Student: The target is a type II toxin-antitoxin system VapC family toxin from unclassified Planctomycetaceae.

Target sequence: MKFLLDFDKASAESFGQVLGELRQRGISVSTADLMIGVAALVHDLTLVTHNTSDFRNIPGLRLVDWLVP

Starting minibinder: SSYFLFTFVDDNGNRHLLLVRDSREELRRKARPIAEPAARSGSPSRVRAVAEFFKRNLPGDPEVEELIRELEEAAEEIERRQ

Here is the predicted structure of the unmutated complex.
């Protein structure tokens, strides 16, 4: 088990809001990706990943490709 | 696929979540491409975060173990210069 120990009430509320917004726009996102992205968003974490295209539709999420110093 | 996650705080206090969504085999192939930008960052906290990430997620691979030693030495060198 790797991470997501802090999926708190703020994360759950943001998850529902973002999921609803994406569905209204016809955007599909995996549940696991959305949970990770939302947890990063509400805890003010910059998400560092090479898979930025999978997360770019989450509003307000800061993304960095780990190939950049 | 697996989610490999690690949180760290950089030298400016900014909080990061490192994520690799790959098989363990793909993560192994990406180990040096992940490590090189960290080593060039000048941030001992970022370098140690990547080293610890590899220790936890890729134990027992000789090439990764050498890379971990290189990262830990780089972090110590950066700290000595600060």
């Amino acid at each position: 088990m790797k991470f997501l120990l802090d999926f708190d009430k703020a994360s759950a509320e943001s998850f529902g809001q973002v999921l609803g917004e994406l569905r209204q726009r016809g955007i599909s996102v995996s549940t696991a990706d959305l949970m990770i992205g939302v947890a990063a968003l509400v805890h003010d974490l910059t998400l560092v990943t090479h898979n930025t295209s999978d997360f770019r539709n989450i509003p307000g999420l800061r993304l960095v490709d780990w190939l950049v110093p | 696929s697996s989610y490999f996650l690690f949180t760290f705080v950089d030298d400016n206090g900014n909080r990061h979540l490192l994520l690799v969504r790959d098989s363990r085999e793909e993560l192994r192939r990406k180990a040096r491409p992940i490590a090189e930008p960290a080593a060039r960052s000048g941030s001992p906290s970022r370098v140690r975060a990547v080293a610890e990430f590899f220790k936890r997620n890729l134990p027992g691979d000789p090439e990764v173990e050498e890379l971990i030693r290189e990262l830990e030495e780089a972090a110590e060198e950066i700290e000595r210069r600060q």

Tutor: Every structure and every effect on binding here is computed rather than measured.

Student: The first design is L19->V/R21->L. Binder L19 touches target I36, L47, T49 and F55, and R21 forms salt bridges with target D33 and D54. Any binding penalty?

Tutor: None predicted, and no bonus either, so the start remains the running best. V19 keeps its backbone hydrogen bonds but packs only against target L47, and L21 trades the salt bridges for target N51. New contacts from binder R46 and V50 to target W66 may compensate.

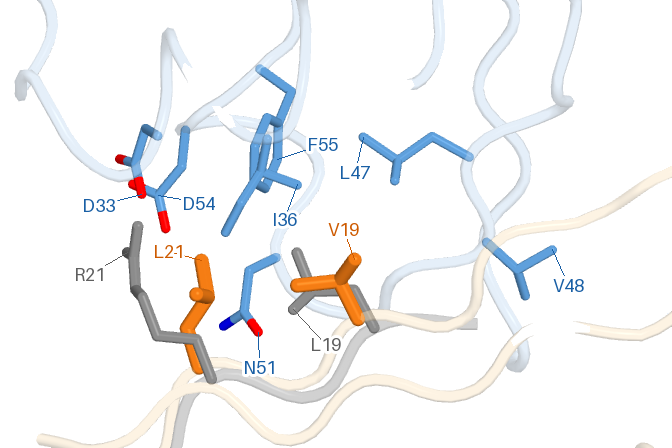
L19->V/R21->L, with old side chains gray, new ones orange, and target residues including D33, L47 and D54 blue. Each close-up shows one of several predicted models, with close polar atoms joined by dashes; the text goes by what most predictions agree on, which may be fewer bonds.

Student: Binder H16 rests against target T46 and V48, and R21 pairs with the target's aspartates. Does H16->A/R21->K compromise binding relative to the running best?

Tutor: No, it's a predicted improvement, and both mutations carry forward. A16 only grazes the target, while K21 keeps both salt bridges and adds contact with target N51. Lysine may suit this acidic patch, though either mutation could be responsible.

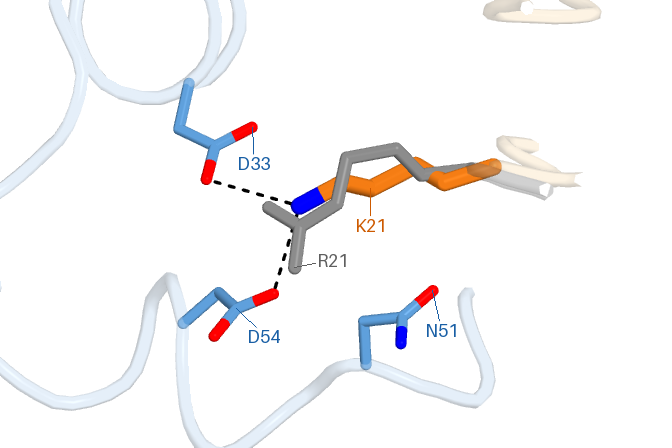
R21->K beside target D33, N51 and D54.

Student: Binder R15 touches target F3 and L45 and hydrogen-bonds to the backbone of H43 and T46. Binder L18 lies against target V48 and W66. Is R15->T/L18->Y bad news for binding?

Tutor: Yes, modelled binding suffers, so both are dropped. Y18 keeps leucine's partners, but T15 retains only target L45. Threonine's shorter reach may be the problem, although tyrosine could contribute.

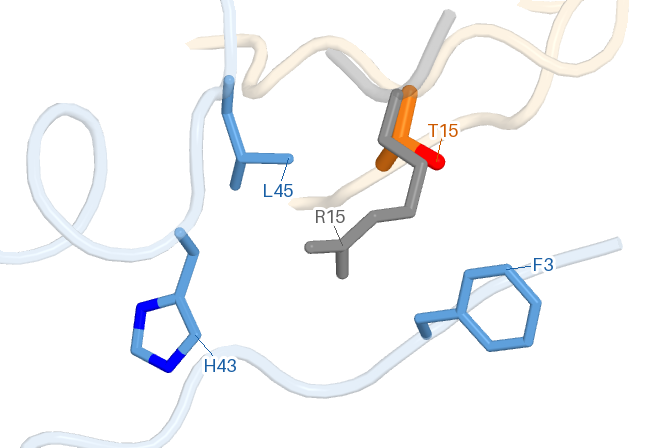
R15->T with target F3, H43 and L45.

Student: Any penalty from F8->K/R15->K? Binder F8 touches target V48, and R15 reaches target F3, H43, L45 and T46.

Tutor: Yes, a large predicted penalty, and the pair is discarded. The binder cannot be placed reliably, so its new contacts are unknown. One possibility is that a charge is poorly tolerated in the nonpolar surroundings of F8.

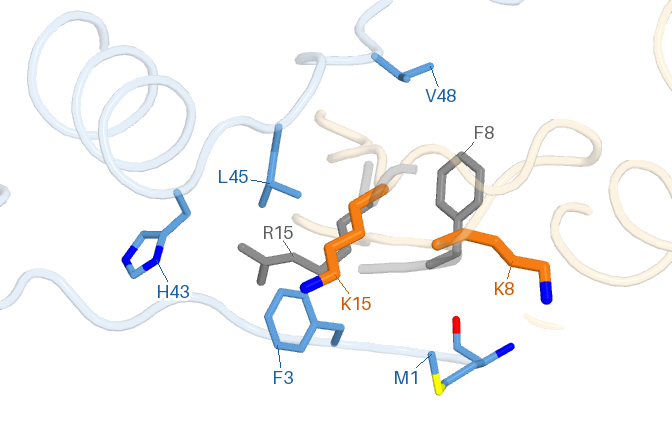
F8->K/R15->K with target F3, H43, L45 and V48.

Student: Binder L18 covers target V48 and W66, and P37, in the first helix, meets target L67. Does L18->K/P37->R compromise binding?

Tutor: Yes, severely in the prediction, so neither stays. No dependable complex emerges. Both mutations bring positive charge to hydrophobic partners, which probably cannot repay the cost of stripping away its water.

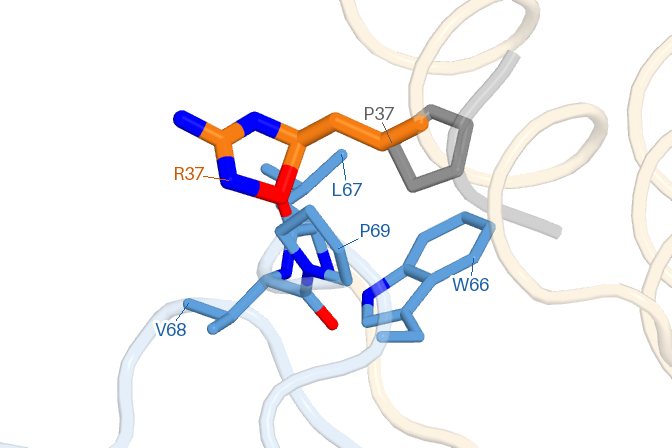
P37->R near target W66, L67, V68 and P69.

Student: Binder Y3 touches target A32 and I36 and hydrogen-bonds to D33. K21 bridges to target D33 and D54, and P37 meets target L67. Real talk, is Y3->W/K21->A/P37->L bad news?

Tutor: Yes, predicted binding suffers badly, and the running best stands. The bound arrangement is uncertain. Alanine cannot form salt bridges and tryptophan lacks tyrosine's hydroxyl, so the acidic patch may lose its partners, but no single mutation can be blamed.

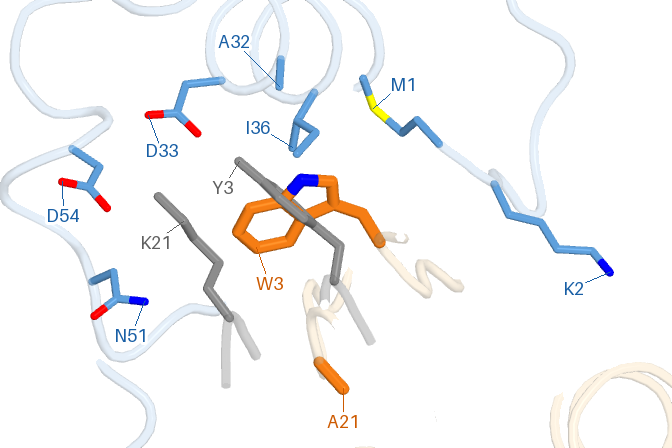
Y3->W/K21->A with target A32, D33, I36 and D54.

Student: Next is R15->K/I34->L/N57->H. Binder R15 contacts target F3, H43, L45 and T46, I34 touches target W66, and N57 has no lasting contact. Any binding penalty?

Tutor: None; it's a large predicted bonus, and all three are kept. K15 holds on to target L45 and the T46 backbone, and L34 reaches target L67 as well as W66, though binder L19 loses target I36. The wider hydrophobic coverage by L34 may help, but it isn't tested alone. Since K15 is tolerated here, F8->K looks the likelier cause of that earlier drop.

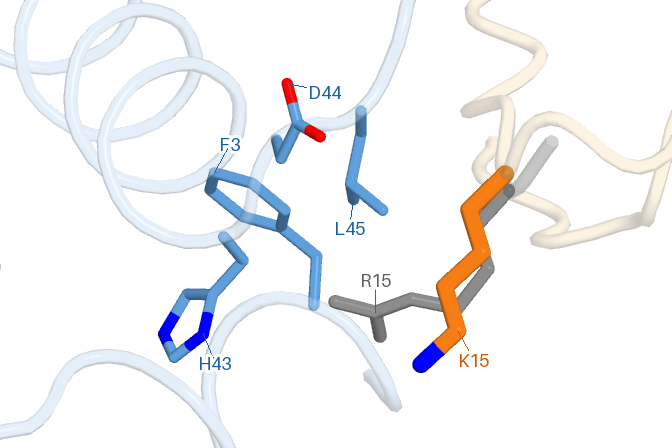
R15->K beside target F3, H43, D44 and L45.

Student: Binder K30 and E65 sit in helices, neither steadily touching the target now. Does K30->L/E65->D compromise binding?

Tutor: No, computed binding improves, making this the running best. Neither new residue makes a steady contact in this design, so the contacts don't explain the gain.

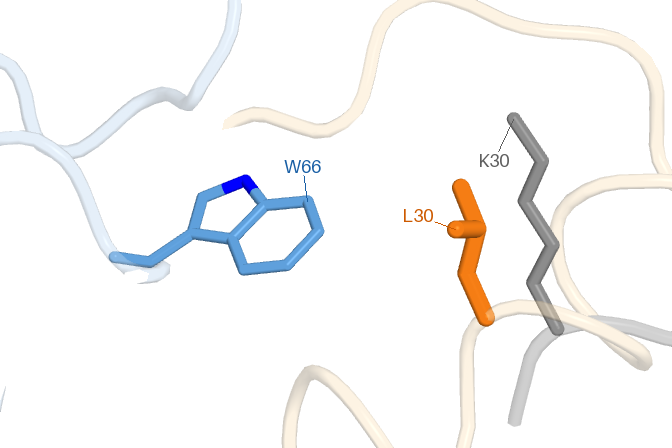
K30->L with target W66.

Student: Binder K15 touches target L45 and bonds to the backbone of H43 and T46, while A16 just brushes that stretch. Is K15->P/A16->M bad news?

Tutor: Yes, expected binding falls sharply, so both are rejected. There is no trustworthy structure to inspect. Proline lacks a backbone NH and probably disturbs the pairing of the binder's second strand with the target's strand. Methionine might add crowding.

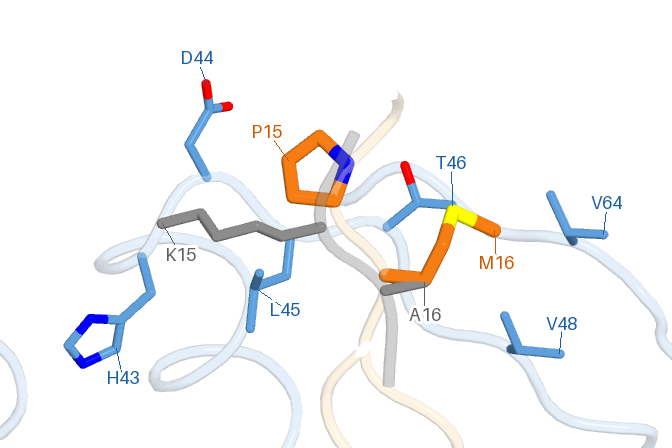
K15->P/A16->M with target H43, L45, T46 and V48.

Student: Binder L5, in the first strand, has no stable target contact, and R40 touches target P69. Any penalty from L5->Q/R40->H?

Tutor: Yes, a heavy one in the model, and neither is kept. Q5 skims target F3, L4, L5 and I36, and H40 loses target P69. Binder Y3 and L19 gain some contacts, but the hydrogen bonds from K15 to target H43 and from L19 to target T49 disappear, suggesting an unfavorable shift in the interface.

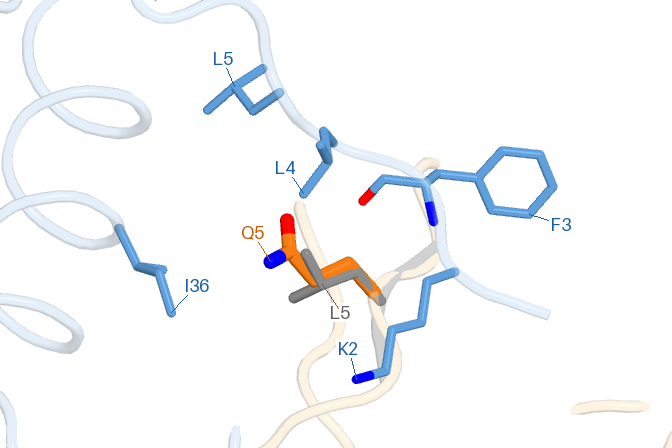
Binder L5->Q near target F3, L4, L5 and I36.

Student: Binder Y3 contacts target A32, D33 and I36, and F8 now only grazes target V48. Does Y3->R/F8->W compromise binding?

Tutor: Yes, it is predicted to compromise it greatly, so the running best is unchanged. R3 forms a salt bridge with target D33 but gives up A32 and I36, while W8 settles against target V48. The charge pair may be a poor substitute for aromatic packing, or tryptophan may strain the binder.

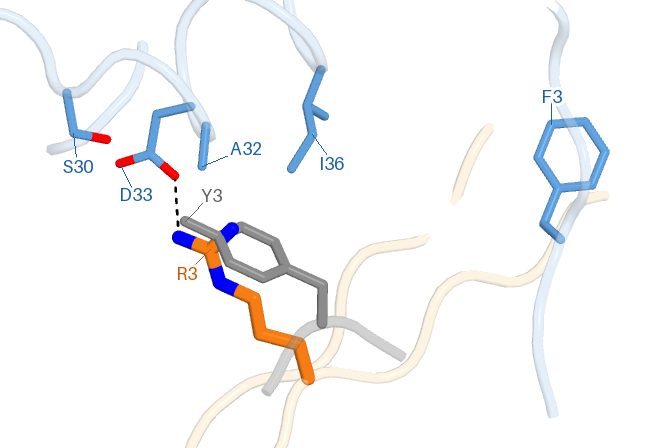
Y3->R with target A32, D33 and I36.

Student: Binder K15 and L17 pair with the target strand at T46 and V48, with L17 also touching target L47. Binder R46 now hydrogen-bonds to the target backbone at W66 and V68. Is K15->T/L17->W/R46->W bad news?

Tutor: Yes, modelled binding suffers greatly, and all three are dropped. The binder has no convincing placement. W17 may be too bulky for the paired strands, and W46 probably cannot reproduce arginine's hydrogen bonds. T15 also appears in an earlier losing design.

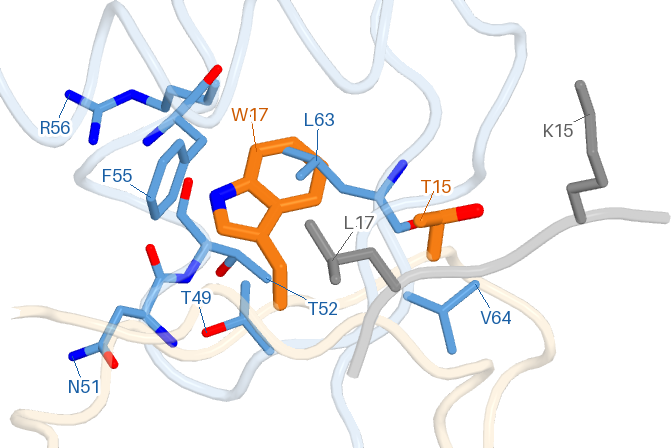
K15->T/L17->W laid onto the earlier design's pose, with target residues including T49, F55 and L63.

Student: Any penalty from K15->P/P37->Q? Binder K15 contacts target H43, L45 and T46, and P37 lies against target L67 and P69.

Tutor: Yes, a steep predicted penalty, so neither carries forward. Again the complex is too uncertain to read. Both designs containing P15 fare very poorly, which supports disrupted strand pairing, though each has a second mutation.

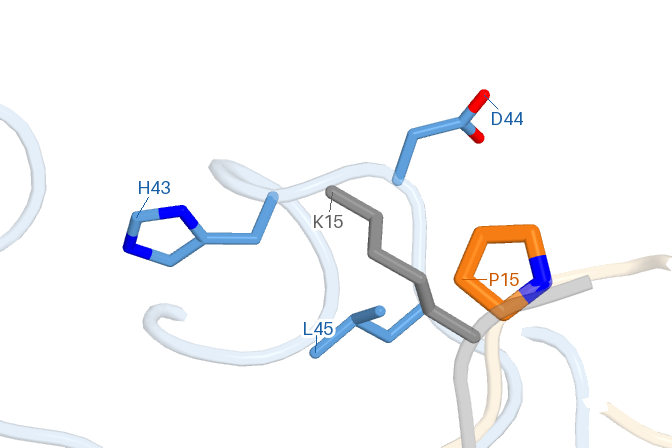
K15->P beside target H43, D44 and L45.

Student: Binder L19 touches target L47, T49 and F55, and its backbone bonds to V48 and T49. Binder F8 and S41 lightly brush target V48 and P69, respectively. Does F8->Y/L19->I/S41->A compromise binding?

Tutor: Yes, computed binding is far weaker, and the design is set aside. I19 gains target I36 but loses F55 and the T49 hydrogen bond. Y8 still brushes target V48, and A41 makes no steady contact. Those losses alone are a doubtful explanation, because V19 loses the same contacts in the neutral first design.

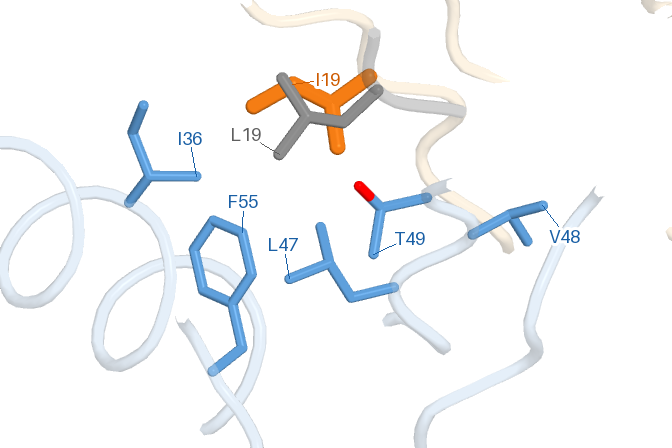
L19->I with target I36, L47, V48, T49 and F55.

Student: Binder L5 and D22 lie in the first and second strands, without persistent target contacts. Honestly, is L5->T/D22->G bad news?

Tutor: No, good news: predicted binding rises, and both join the running best. Neither T5 nor G22 engages the target steadily, so the contacts offer no explanation. Threonine's preference for strands, or removing a negative charge beside K21, might help.

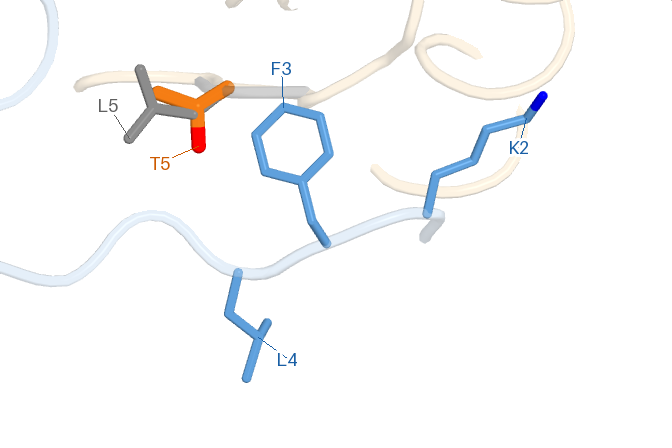
L5->T near target K2, F3 and L4.

Student: In the binder's second helix, P44 has no regular target contact, while R46 lies against target W66 and bonds to its backbone. Any penalty from P44->A/R46->Q?

Tutor: Yes, a predicted penalty, so both are left out. Neither new residue holds a target contact. Binder L34 gains target W66, while L30 loses target L67. Glutamine may be too short to replace arginine here, though losing proline could also matter.

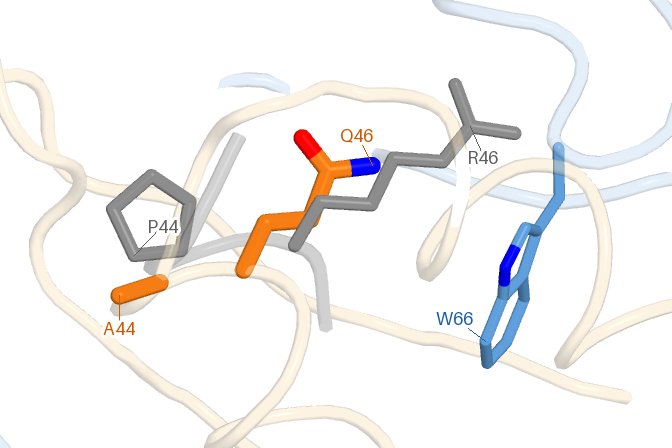
P44->A/R46->Q with target W66.

Student: Which design is best overall?

Tutor: The one carrying L5->T/R15->K/H16->A/R21->K/D22->G/K30->L/I34->L/N57->H/E65->D. Its predicted binding is far better than the start's, and its interface is modelled with confidence.

Final sequence: SSYFTFTFVDDNGNKALLLVKGSREELRRLARPLAEPAARSGSPSRVRAVAEFFKRHLPGDPEVDELIRELEEAAEEIERRQ

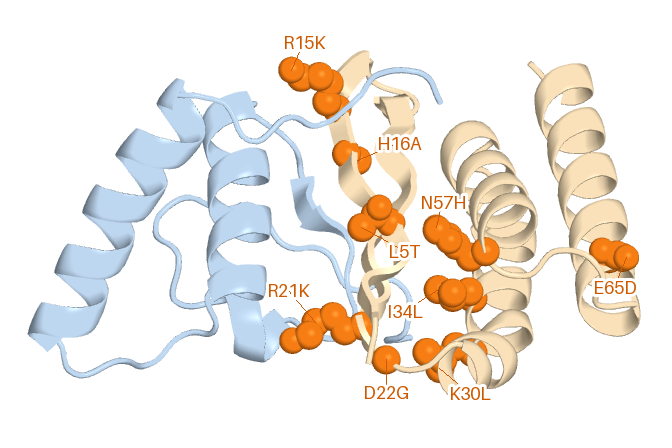
The whole final complex, with the target pale blue, the binder pale orange, and side chains that differ from the start as orange spheres.

Student: What does this target want from a binder?

Tutor: The predictions favor a binder strand whose backbone pairs with target T46 and V48 through positions 15, 17 and 19. Lysine at 15 reaches target F3, H43 and L45, while leucines at 17, 18 and 19 cover target L47, V48, F55 and W66.

At the target's acidic patch, they favor lysine at binder 21 against D33 and D54, although one design loses that charge at no net cost. Tyrosine at binder 3 both hydrogen-bonds to target D33 and covers A32 and I36. Around target W66 and L67, they favor nonpolar side chains, here binder F8, L30, L34 and V50, with R46 bonding to the target backbone.

They disfavor proline or threonine at binder 15, lysine at 8 or 18, a bulky residue at 17, and replacing Y3, P37 or R46. All of these warnings come from combined mutations, so each is an inference.